# A helical minibinder against bacterial single-stranded DNA-binding protein

Target sequence: MNNVVLKGRLTKDVELRYTQASEPKAYCMFGLAVNRMKQGECDFINCKAWGKTAEFIGQYFKKGQEILLQGRIEVSTQDTDGVKKTFTNVVAERVEFCGSKGDNQASNTDGSAGFTPTNFDEDDDLPF

Starting binder sequence: SEEEERFERLFDEFQPLYFDLMANLEDDDFEAYAEENAEMLEELAEIRREALAIYRKIRNRPDVDSEDLQFDIDFVQSNYAQAEQQYAARRQ

A model of the two together, with the target as the first chain:
């Protein structure tokens, strides 16, 4: 089992891109700032997403906005000139809005949709 | 700077190529694309080496946003490592 749940803020704007294959897949990469228990300290976590998850993130989230994600940890090792380095990424598999109601509208107002989340706030139901 | 612009171009070239290769590695018919996938992995390796060389040259300059540069080079390094591992796994 490989499962991680993170709540944090995007460190940069998300650039949604597509593969150039005959059946294009959406992808994006983003950094996540996750606060530690000690005030003023945070962890910076490298994340990526594929497919409809990537499209959702790119459409609805911007730099500084809080996101709740569930995903898996990817670990890789690179040997460069005899020096081994280990890298950790998170692959986002499910993402949700969190925080205040207004944040979701600021990232994805296309006007025609009239989309407004109601008073539903899933963060109240989470153990974190 | 000219080095920062070159690095950004390399980063932009790396991403679609990496995701294209990873999509190919999930294909059941891997052997049909073996030469193409080998070429894609080799190209990723070359981009990674050049990006790392530029990173080492400019990372300590006071006019460079070191946090953005570090995020990008870490992404290039980690994704290349993942591609290499998965490519090797599919060949077996």
């Amino acid at each position: 089992m490989n499962n991680v749940v993170l709540k944090g803020r995007l460190t940069k704007d998300v650039e949604l891109r597509y593969t150039q294959a005959s059946e294009p897949k959406a992808y994006c990469m983003f950094g996540l700032a996750v606060n530690r228990m000690k005030q003023g300290e945070c962890d910076f976590i490298n994340c990526k997403a594929w497919g409809k998850t990537a499209e959702f993130i790119g459409q609805y989230f911007k730099k500084g906005q809080e996101i709740l994600l569930q995903g898996r940890i990817e670990v890789s090792t690179q040997d460069t000139d005899g020096v081994k380095k280990t890298f950790t990424n998170v692959v986002a598999e499910r993402v949700e809005f969190c925080g205040s109601k207004g944040d979701n509208q600021a990232s994805n107002t296309d006007g025609s949709a009239g989309f407004t989340p109601t008073n539903f706030d899933e963060d109240d139901d989470l153990p974190f | 700077s000219e080095e920062e612009e070159r690095f950004e171009r390399l980063f932009d070239e790396f991403q679609p190529l990496y995701f294209d290769l990873m999509a190919n590695l999930e294909d059941d018919d891997f052997e049909a694309y073996a030469e193409e996938n080998a070429e894609m992995l080799e190209e990723l390796a070359e981009i990674r080496r050049e990006a790392l060389a530029i990173y080492r040259k400019i990372r300590n300059r006071p006019d460079v946003d070191s946090e953005d540069l570090q995020f990008d080079i870490d992404f290039v390094q980690s994704n290349y490592a993942q591609a290499e591992q998965q490519y090797a796994a599919r060949r077996q």

The site on the target, a bacterial single-stranded DNA-binding protein, is a surface of strands and adjoining loops. Binder helix 1 lies across target Tyr27, Met29 and Trp50, while helix 3 runs from target Lys12 past Asn46 to Ser76 and Phe87. Helix 2 makes only peripheral contact.

All structures and outcomes here are computed, with no laboratory measurement behind them. Each candidate carries one or two binder substitutions and is compared with the parent sequence, the best design up to that point.

## Across the three helices

In this binder, E42R/Q77M is predicted to leave binding about the same. Binder position 42 has no lasting contact with either side chain, and Met77 rests against target Phe87 as Gln77 does. The starting design remains the parent.

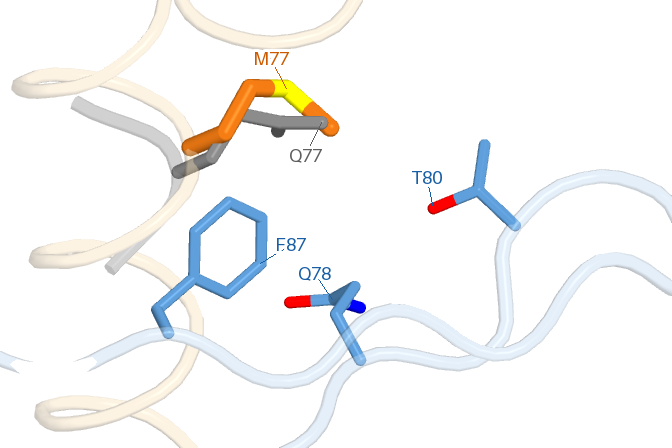
Q77M beside target Gln78, Thr80 and Phe87, with the old side chain gray, the new one orange and target residues blue. The close-ups each come from a single predicted structure, whose polar contacts are dashed; the text counts only contacts that most of the models share.

With D20L/F71S, predicted binding is level with the parent, which is retained. Binder Leu20 loses the aspartate's hydrogen bond to the backbone of target Gln20. Ser71 only grazes target Asn46, where Phe71 also meets Lys12, Phe30 and Gly31. These lost contacts may contribute little, although the two effects could offset each other.

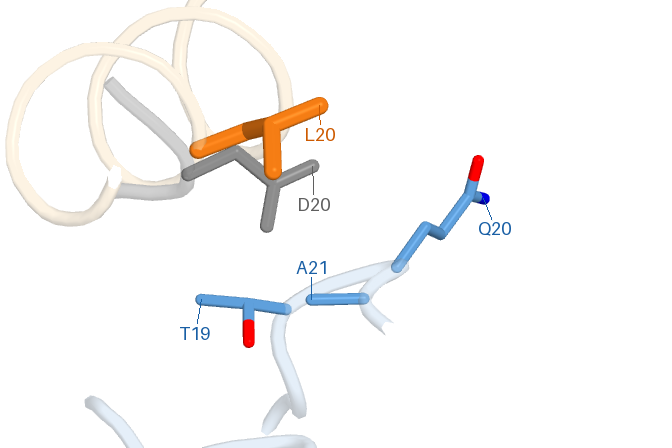
D20L beside target Thr19, Gln20 and Ala21.

F19K/Q82Y is expected to yield a far looser binder. No reliable bound arrangement emerges. In the parent, binder Phe19 sits against target Tyr27, Met29 and Trp50, and Gln82 against target Glu74. A charge in that hydrophobic cluster is a plausible cause, but Tyr82 may share the responsibility.

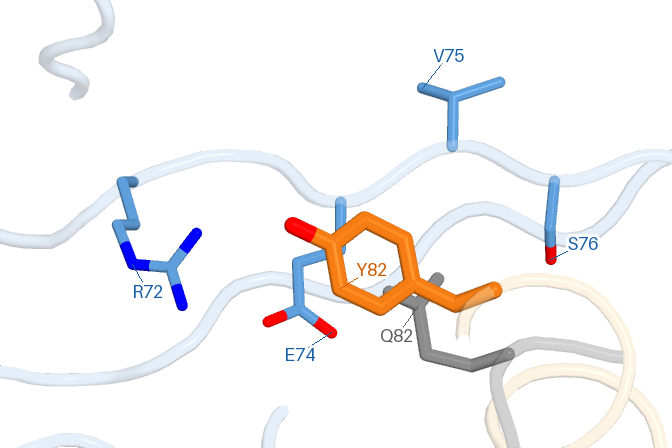
Q82Y beside target Arg72, Glu74, Val75 and Ser76.

## Helix 3 along the strands, and its neighbors

Following D68L/F71L, the target is predicted to be bound far better. Binder Asp68 has no steady partner, whereas Leu68 reaches target Thr11 and Phe44. Leu71 lies against target Phe44, Ile45 and Asn46 and forms a backbone hydrogen bond to Asn46. Binder Glu67 and Asp74 also gain contacts, with target Phe44 and Phe87 respectively. Covering the Phe44 ring with nonpolar side chains probably helps, and the pair becomes part of the parent sequence.

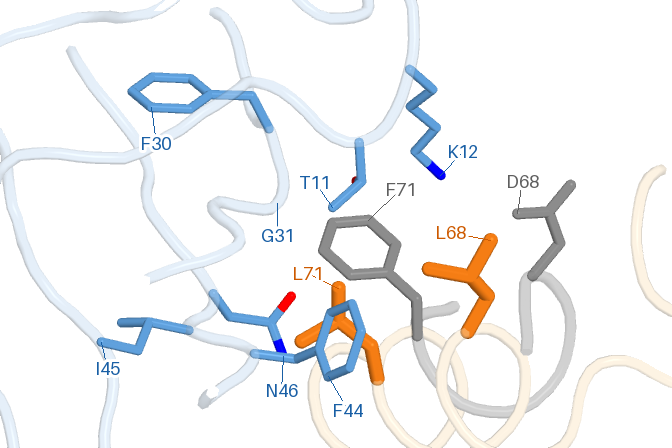
D68L/F71L among target Thr11, Lys12, Phe44, Ile45 and Asn46.

The D20N/D74S variant binds far worse in the model. Binder Asn20 preserves the hydrogen bond to target Gln20, while Ser74 trades contact with target Phe87 for a hydrogen bond to Asn46. Each substitution also removes a negative charge, and their effects cannot be separated.

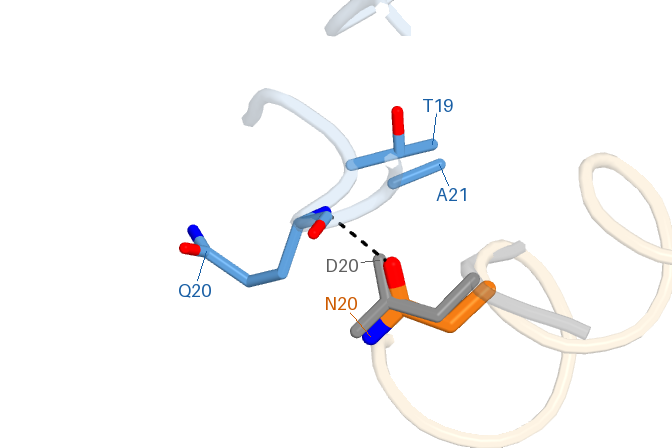
D20N beside target Thr19, Gln20 and Ala21.

In the modelled complex, S78G binds more favorably than the parent. Binder Gly78 keeps the backbone hydrogen bond to target Ser76 but gives up the serine's contacts with target Phe87 and Asn89. Elsewhere, binder Glu26 pairs with target Lys25, and binder Arg48 hydrogen-bonds to target Gln78. Glycine usually destabilizes a helix, but here its small size may let the helix settle against the strand. S78G is carried forward.

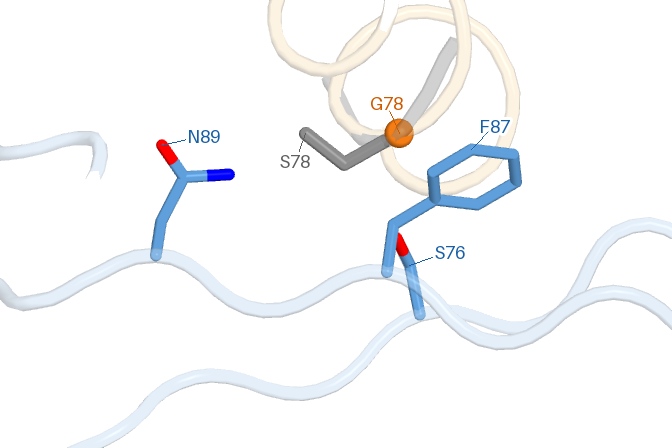
S78G beside target Ser76, Phe87 and Asn89.

Y18K/F75Y is predicted to reduce binding sharply, and the model finds no dependable placement for the binder. In the parent, binder Tyr18 hydrogen-bonds to target Lys48, and Phe75 lies on target Met29 and Asn46. Lys18 could repel that lysine, or the hydroxyl of Tyr75 could be buried without a partner.

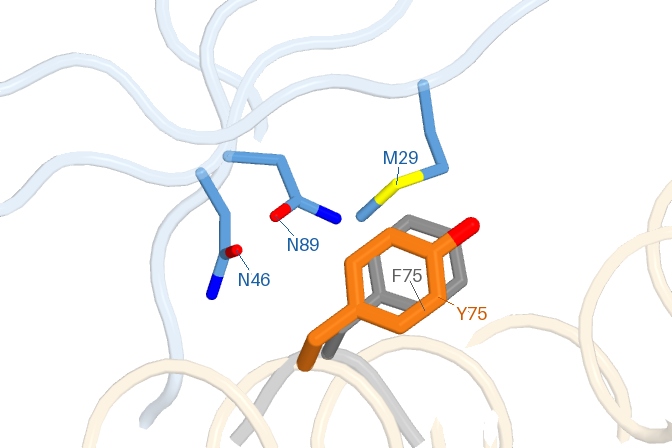
F75Y beside target Met29, Asn46 and Asn89.

With A81K, computed binding falls. Binder Ala81 fits against target Gln78, whereas Lys81 contacts Ser76 instead. A long, positively charged side chain seems less suited to this close approach.

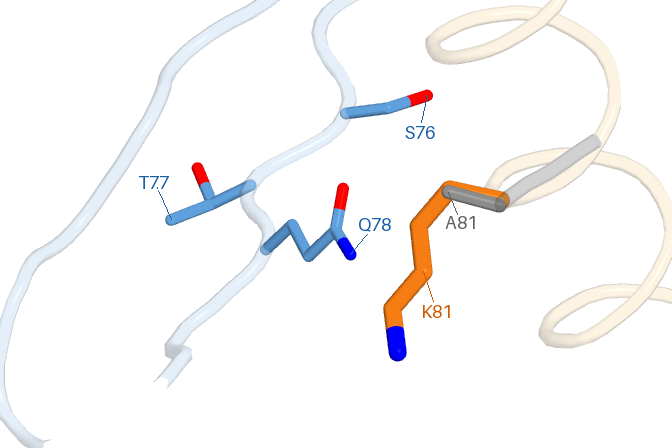
A81K beside target Ser76, Thr77 and Gln78.

The reversion L71F is expected to yield a much looser binder. Binder Phe71 still touches target Phe44 but loses Ile45 and Asn46, including the backbone hydrogen bond. This isolates position 71: with Leu68 present, leucine is strongly preferred, although the contribution of Leu68 itself remains untested.

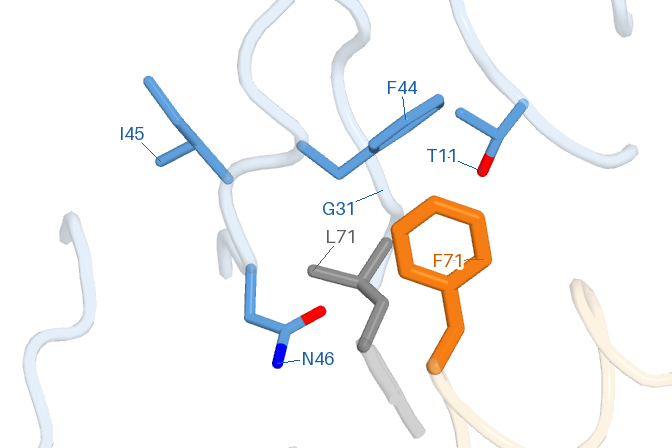
L71F beside target Thr11, Phe44, Ile45 and Asn46.

After F19Q/L71K, the target is predicted to be bound far worse, with no trustworthy structure for the complex. Polar side chains replace both binder Phe19, against target Trp50, and binder Leu71, against target Phe44. Either loss could be responsible.

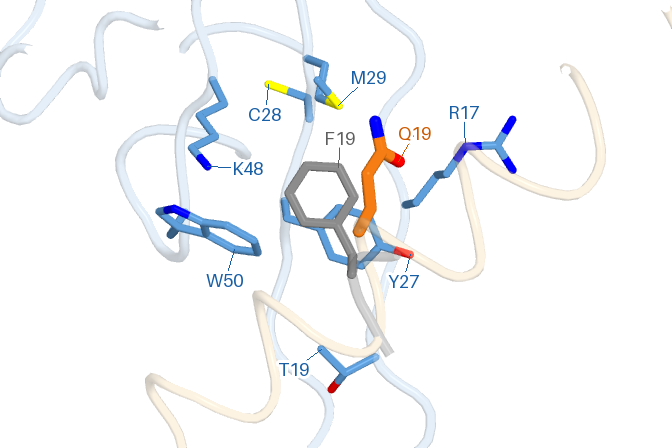
F19Q among target Tyr27, Met29, Lys48 and Trp50.

The L71Y variant also binds much worse in the model. Binder Tyr71 retains target Phe44 and the backbone hydrogen bond to Asn46, yet no longer packs closely with Ile45 or Asn46, and binder Leu68 loses target Thr11. Since both aromatic replacements fare poorly, side-chain shape probably matters beyond that hydrogen bond.

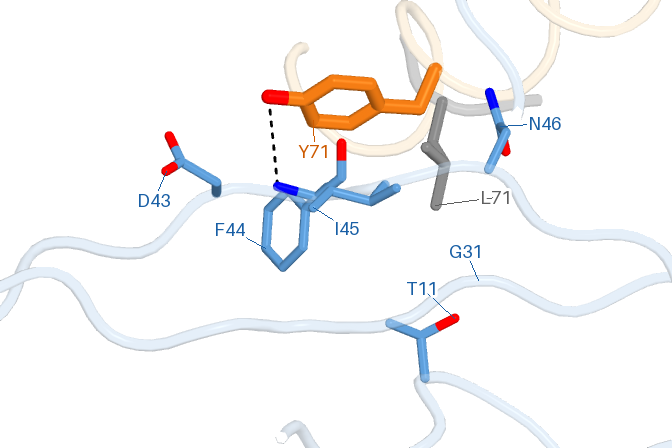
L71Y beside target Thr11, Phe44, Ile45 and Asn46.

## The faces of helices 1 and 3

In the computed complex, P16Q/A81R binds less favorably than the parent. Binder Pro16 makes only glancing contact, whereas Gln16 hydrogen-bonds to target Tyr27 and the backbone of target Tyr18. Binder Arg81 leaves target Gln78 for Ser76 and the backbone of Thr77, and the hydrogen bond from binder Arg48 to Gln78 disappears. The resemblance to A81K suggests, without proving, that position 81 is responsible.

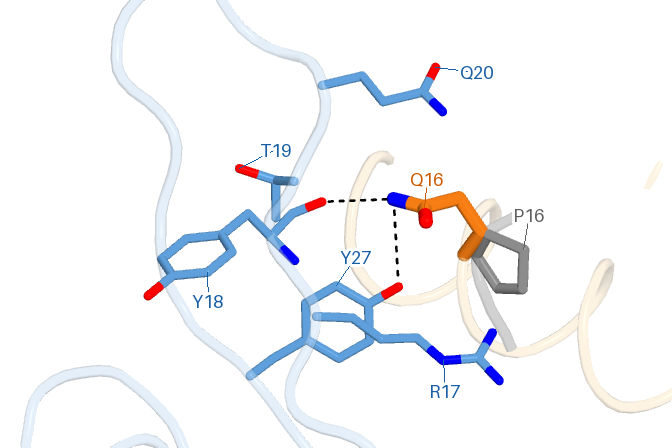
P16Q beside target Arg17, Tyr18, Gln20 and Tyr27.

In this binder, F19L is predicted to reduce binding greatly. Binder Leu19 still meets target Tyr27 and Trp50 but exchanges Lys48 for Arg17. Binder Met22 loses target Trp50, and Asp20 loses its hydrogen bond to target Gln20. Hydrophobicity alone appears insufficient: the broad phenyl ring may hold this stretch of helix in place.

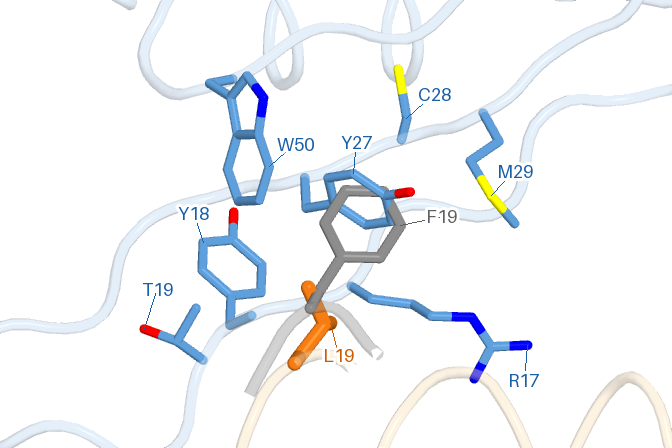
F19L among target Arg17, Tyr27, Met29 and Trp50.

With R48K/F75H, predicted binding drops steeply. Binder Lys48 scarcely reaches target Gln78, losing the arginine's hydrogen bond. Binder His75 keeps target Met29 and Asn46 and adds a hydrogen bond to the latter. A more polar ring may suit the methionine poorly, though neither substitution is tested alone.

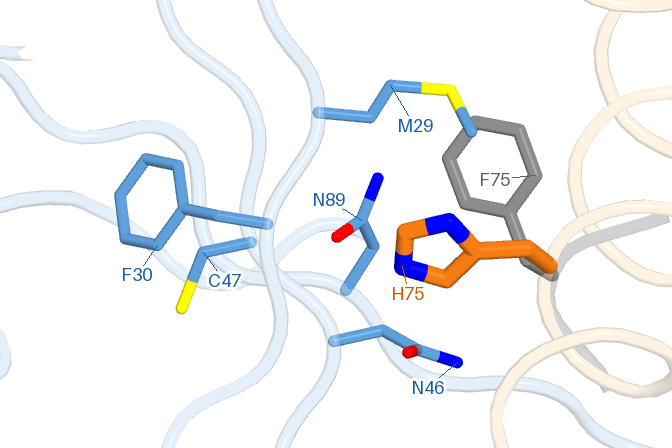
F75H beside target Met29, Asn46 and Asn89.

D74H is expected to yield a far looser binder. Binder His74 retains target Phe87, touches Asn46 and hydrogen-bonds to the backbone of Thr88. However, binder Leu71 loses target Ile45, and binder Arg56 comes close to the similarly charged target Lys85. The added bulk or lost negative charge may shift the binder unfavorably, despite the new contacts.

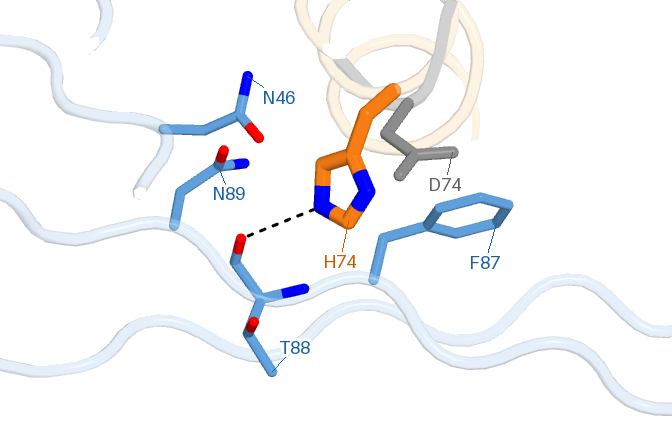
D74H beside target Asn46, Phe87, Thr88 and Asn89.

## Along helix 1

Following E4L, the target is predicted to be bound better. Neither side chain at binder position 4 makes lasting contact, and some peripheral interactions, including the salt bridge to target Lys25, disappear. The contacts do not explain the gain. E4L joins the parent sequence.

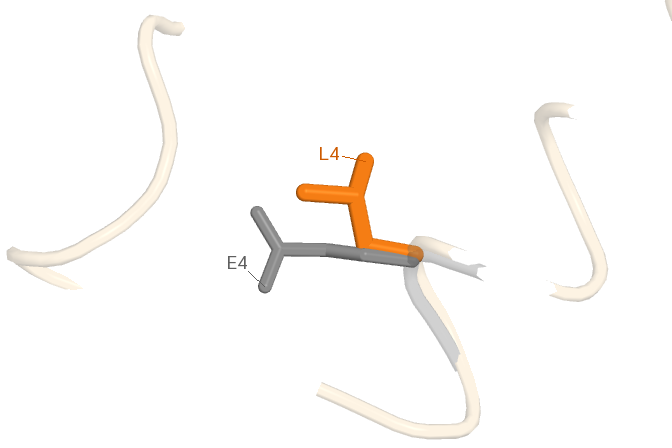
E4L, with no target residue near enough to be shown.

The Q15V/R48D variant binds better in the model. Binder Val15 keeps target Met29, a suitable nonpolar partner, but lets go of Arg17. Binder Asp48 hydrogen-bonds to target Gln78, which Arg48 hardly reaches in this parent. Binder Asp12 loses both its salt bridge to target Arg17 and an unfavorable approach to target Glu15. Both substitutions are carried forward, with their separate contributions unknown.

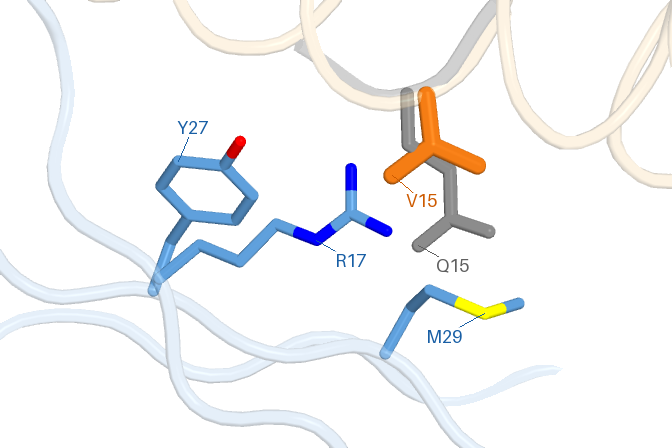
Q15V beside target Arg17, Tyr27 and Met29.

In the modelled complex, F19H/E67R binds far less favorably than the parent. Binder His19 keeps target Tyr27 and Trp50 but loses Met29 and Lys48, while Arg67 touches target Phe44 as Glu67 does. As with F19L, binder Met22 and Asp20 lose interactions, which points toward position 19 without excluding the charge reversal.

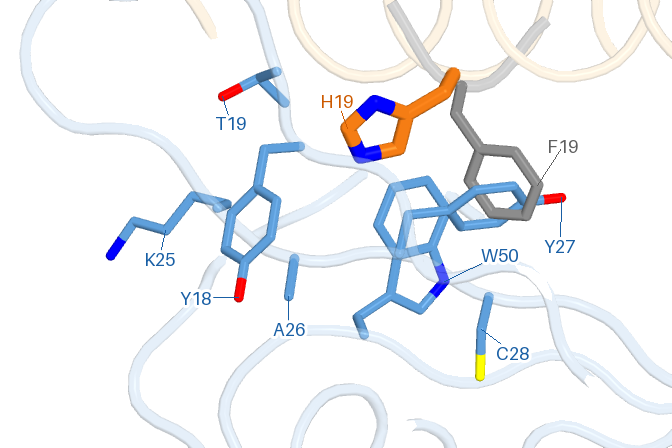
F19H beside target Thr19, Tyr27 and Trp50.

E26K is predicted to leave binding essentially unchanged. Binder Lys26 gives up the salt bridge with target Lys25 and instead meets Leu126 and Pro127 in the target's tail. The salt bridge appears replaceable, and the parent is retained.

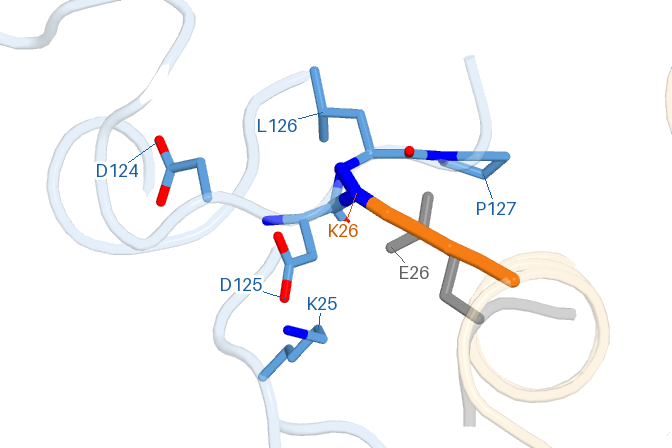
E26K beside target Lys25, Leu126 and Pro127.

## What the target wants from a binder

The best design carries E4L/Q15V/R48D/D68L/F71L/S78G. It has a confidently modelled interface and is predicted to bind far better than the starting design.

Final binder sequence: SEELERFERLFDEFVPLYFDLMANLEDDDFEAYAEENAEMLEELAEIDREALAIYRKIRNRPDVDSELLQLDIDFVQGNYAQAEQQYAARRQ

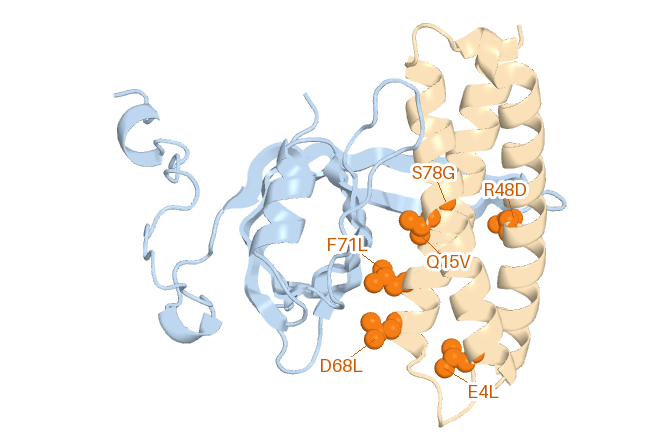
The final complex, with the target pale blue, the binder pale orange and side chains that differ from the start as orange spheres.

The predictions favor two hydrophobic anchors. Binder Phe19 fits among target Tyr27, Met29, Lys48 and Trp50, where even leucine is a poor replacement. Binder Leu71, accompanied by Leu68, covers the patch around target Phe44, where an aromatic residue at 71 is disfavored. Between the anchors, the predictions support keeping binder Phe75 on target Met29 and Tyr18 on target Lys48, although both are changed only in pairs.

Near target Ser76 and Gln78, the predictions favor small binder side chains: glycine at 78, and alanine rather than a long, positive residue at 81. They also favor aspartate over histidine at binder position 74, Val15 together with Asp48 and, for no evident structural reason, Leu4. Binder positions 26, 42 and 77 appear tolerant of the substitutions tried. Extra hydrogen bonds are no sure guide, since several candidates gain them and are still predicted to bind worse.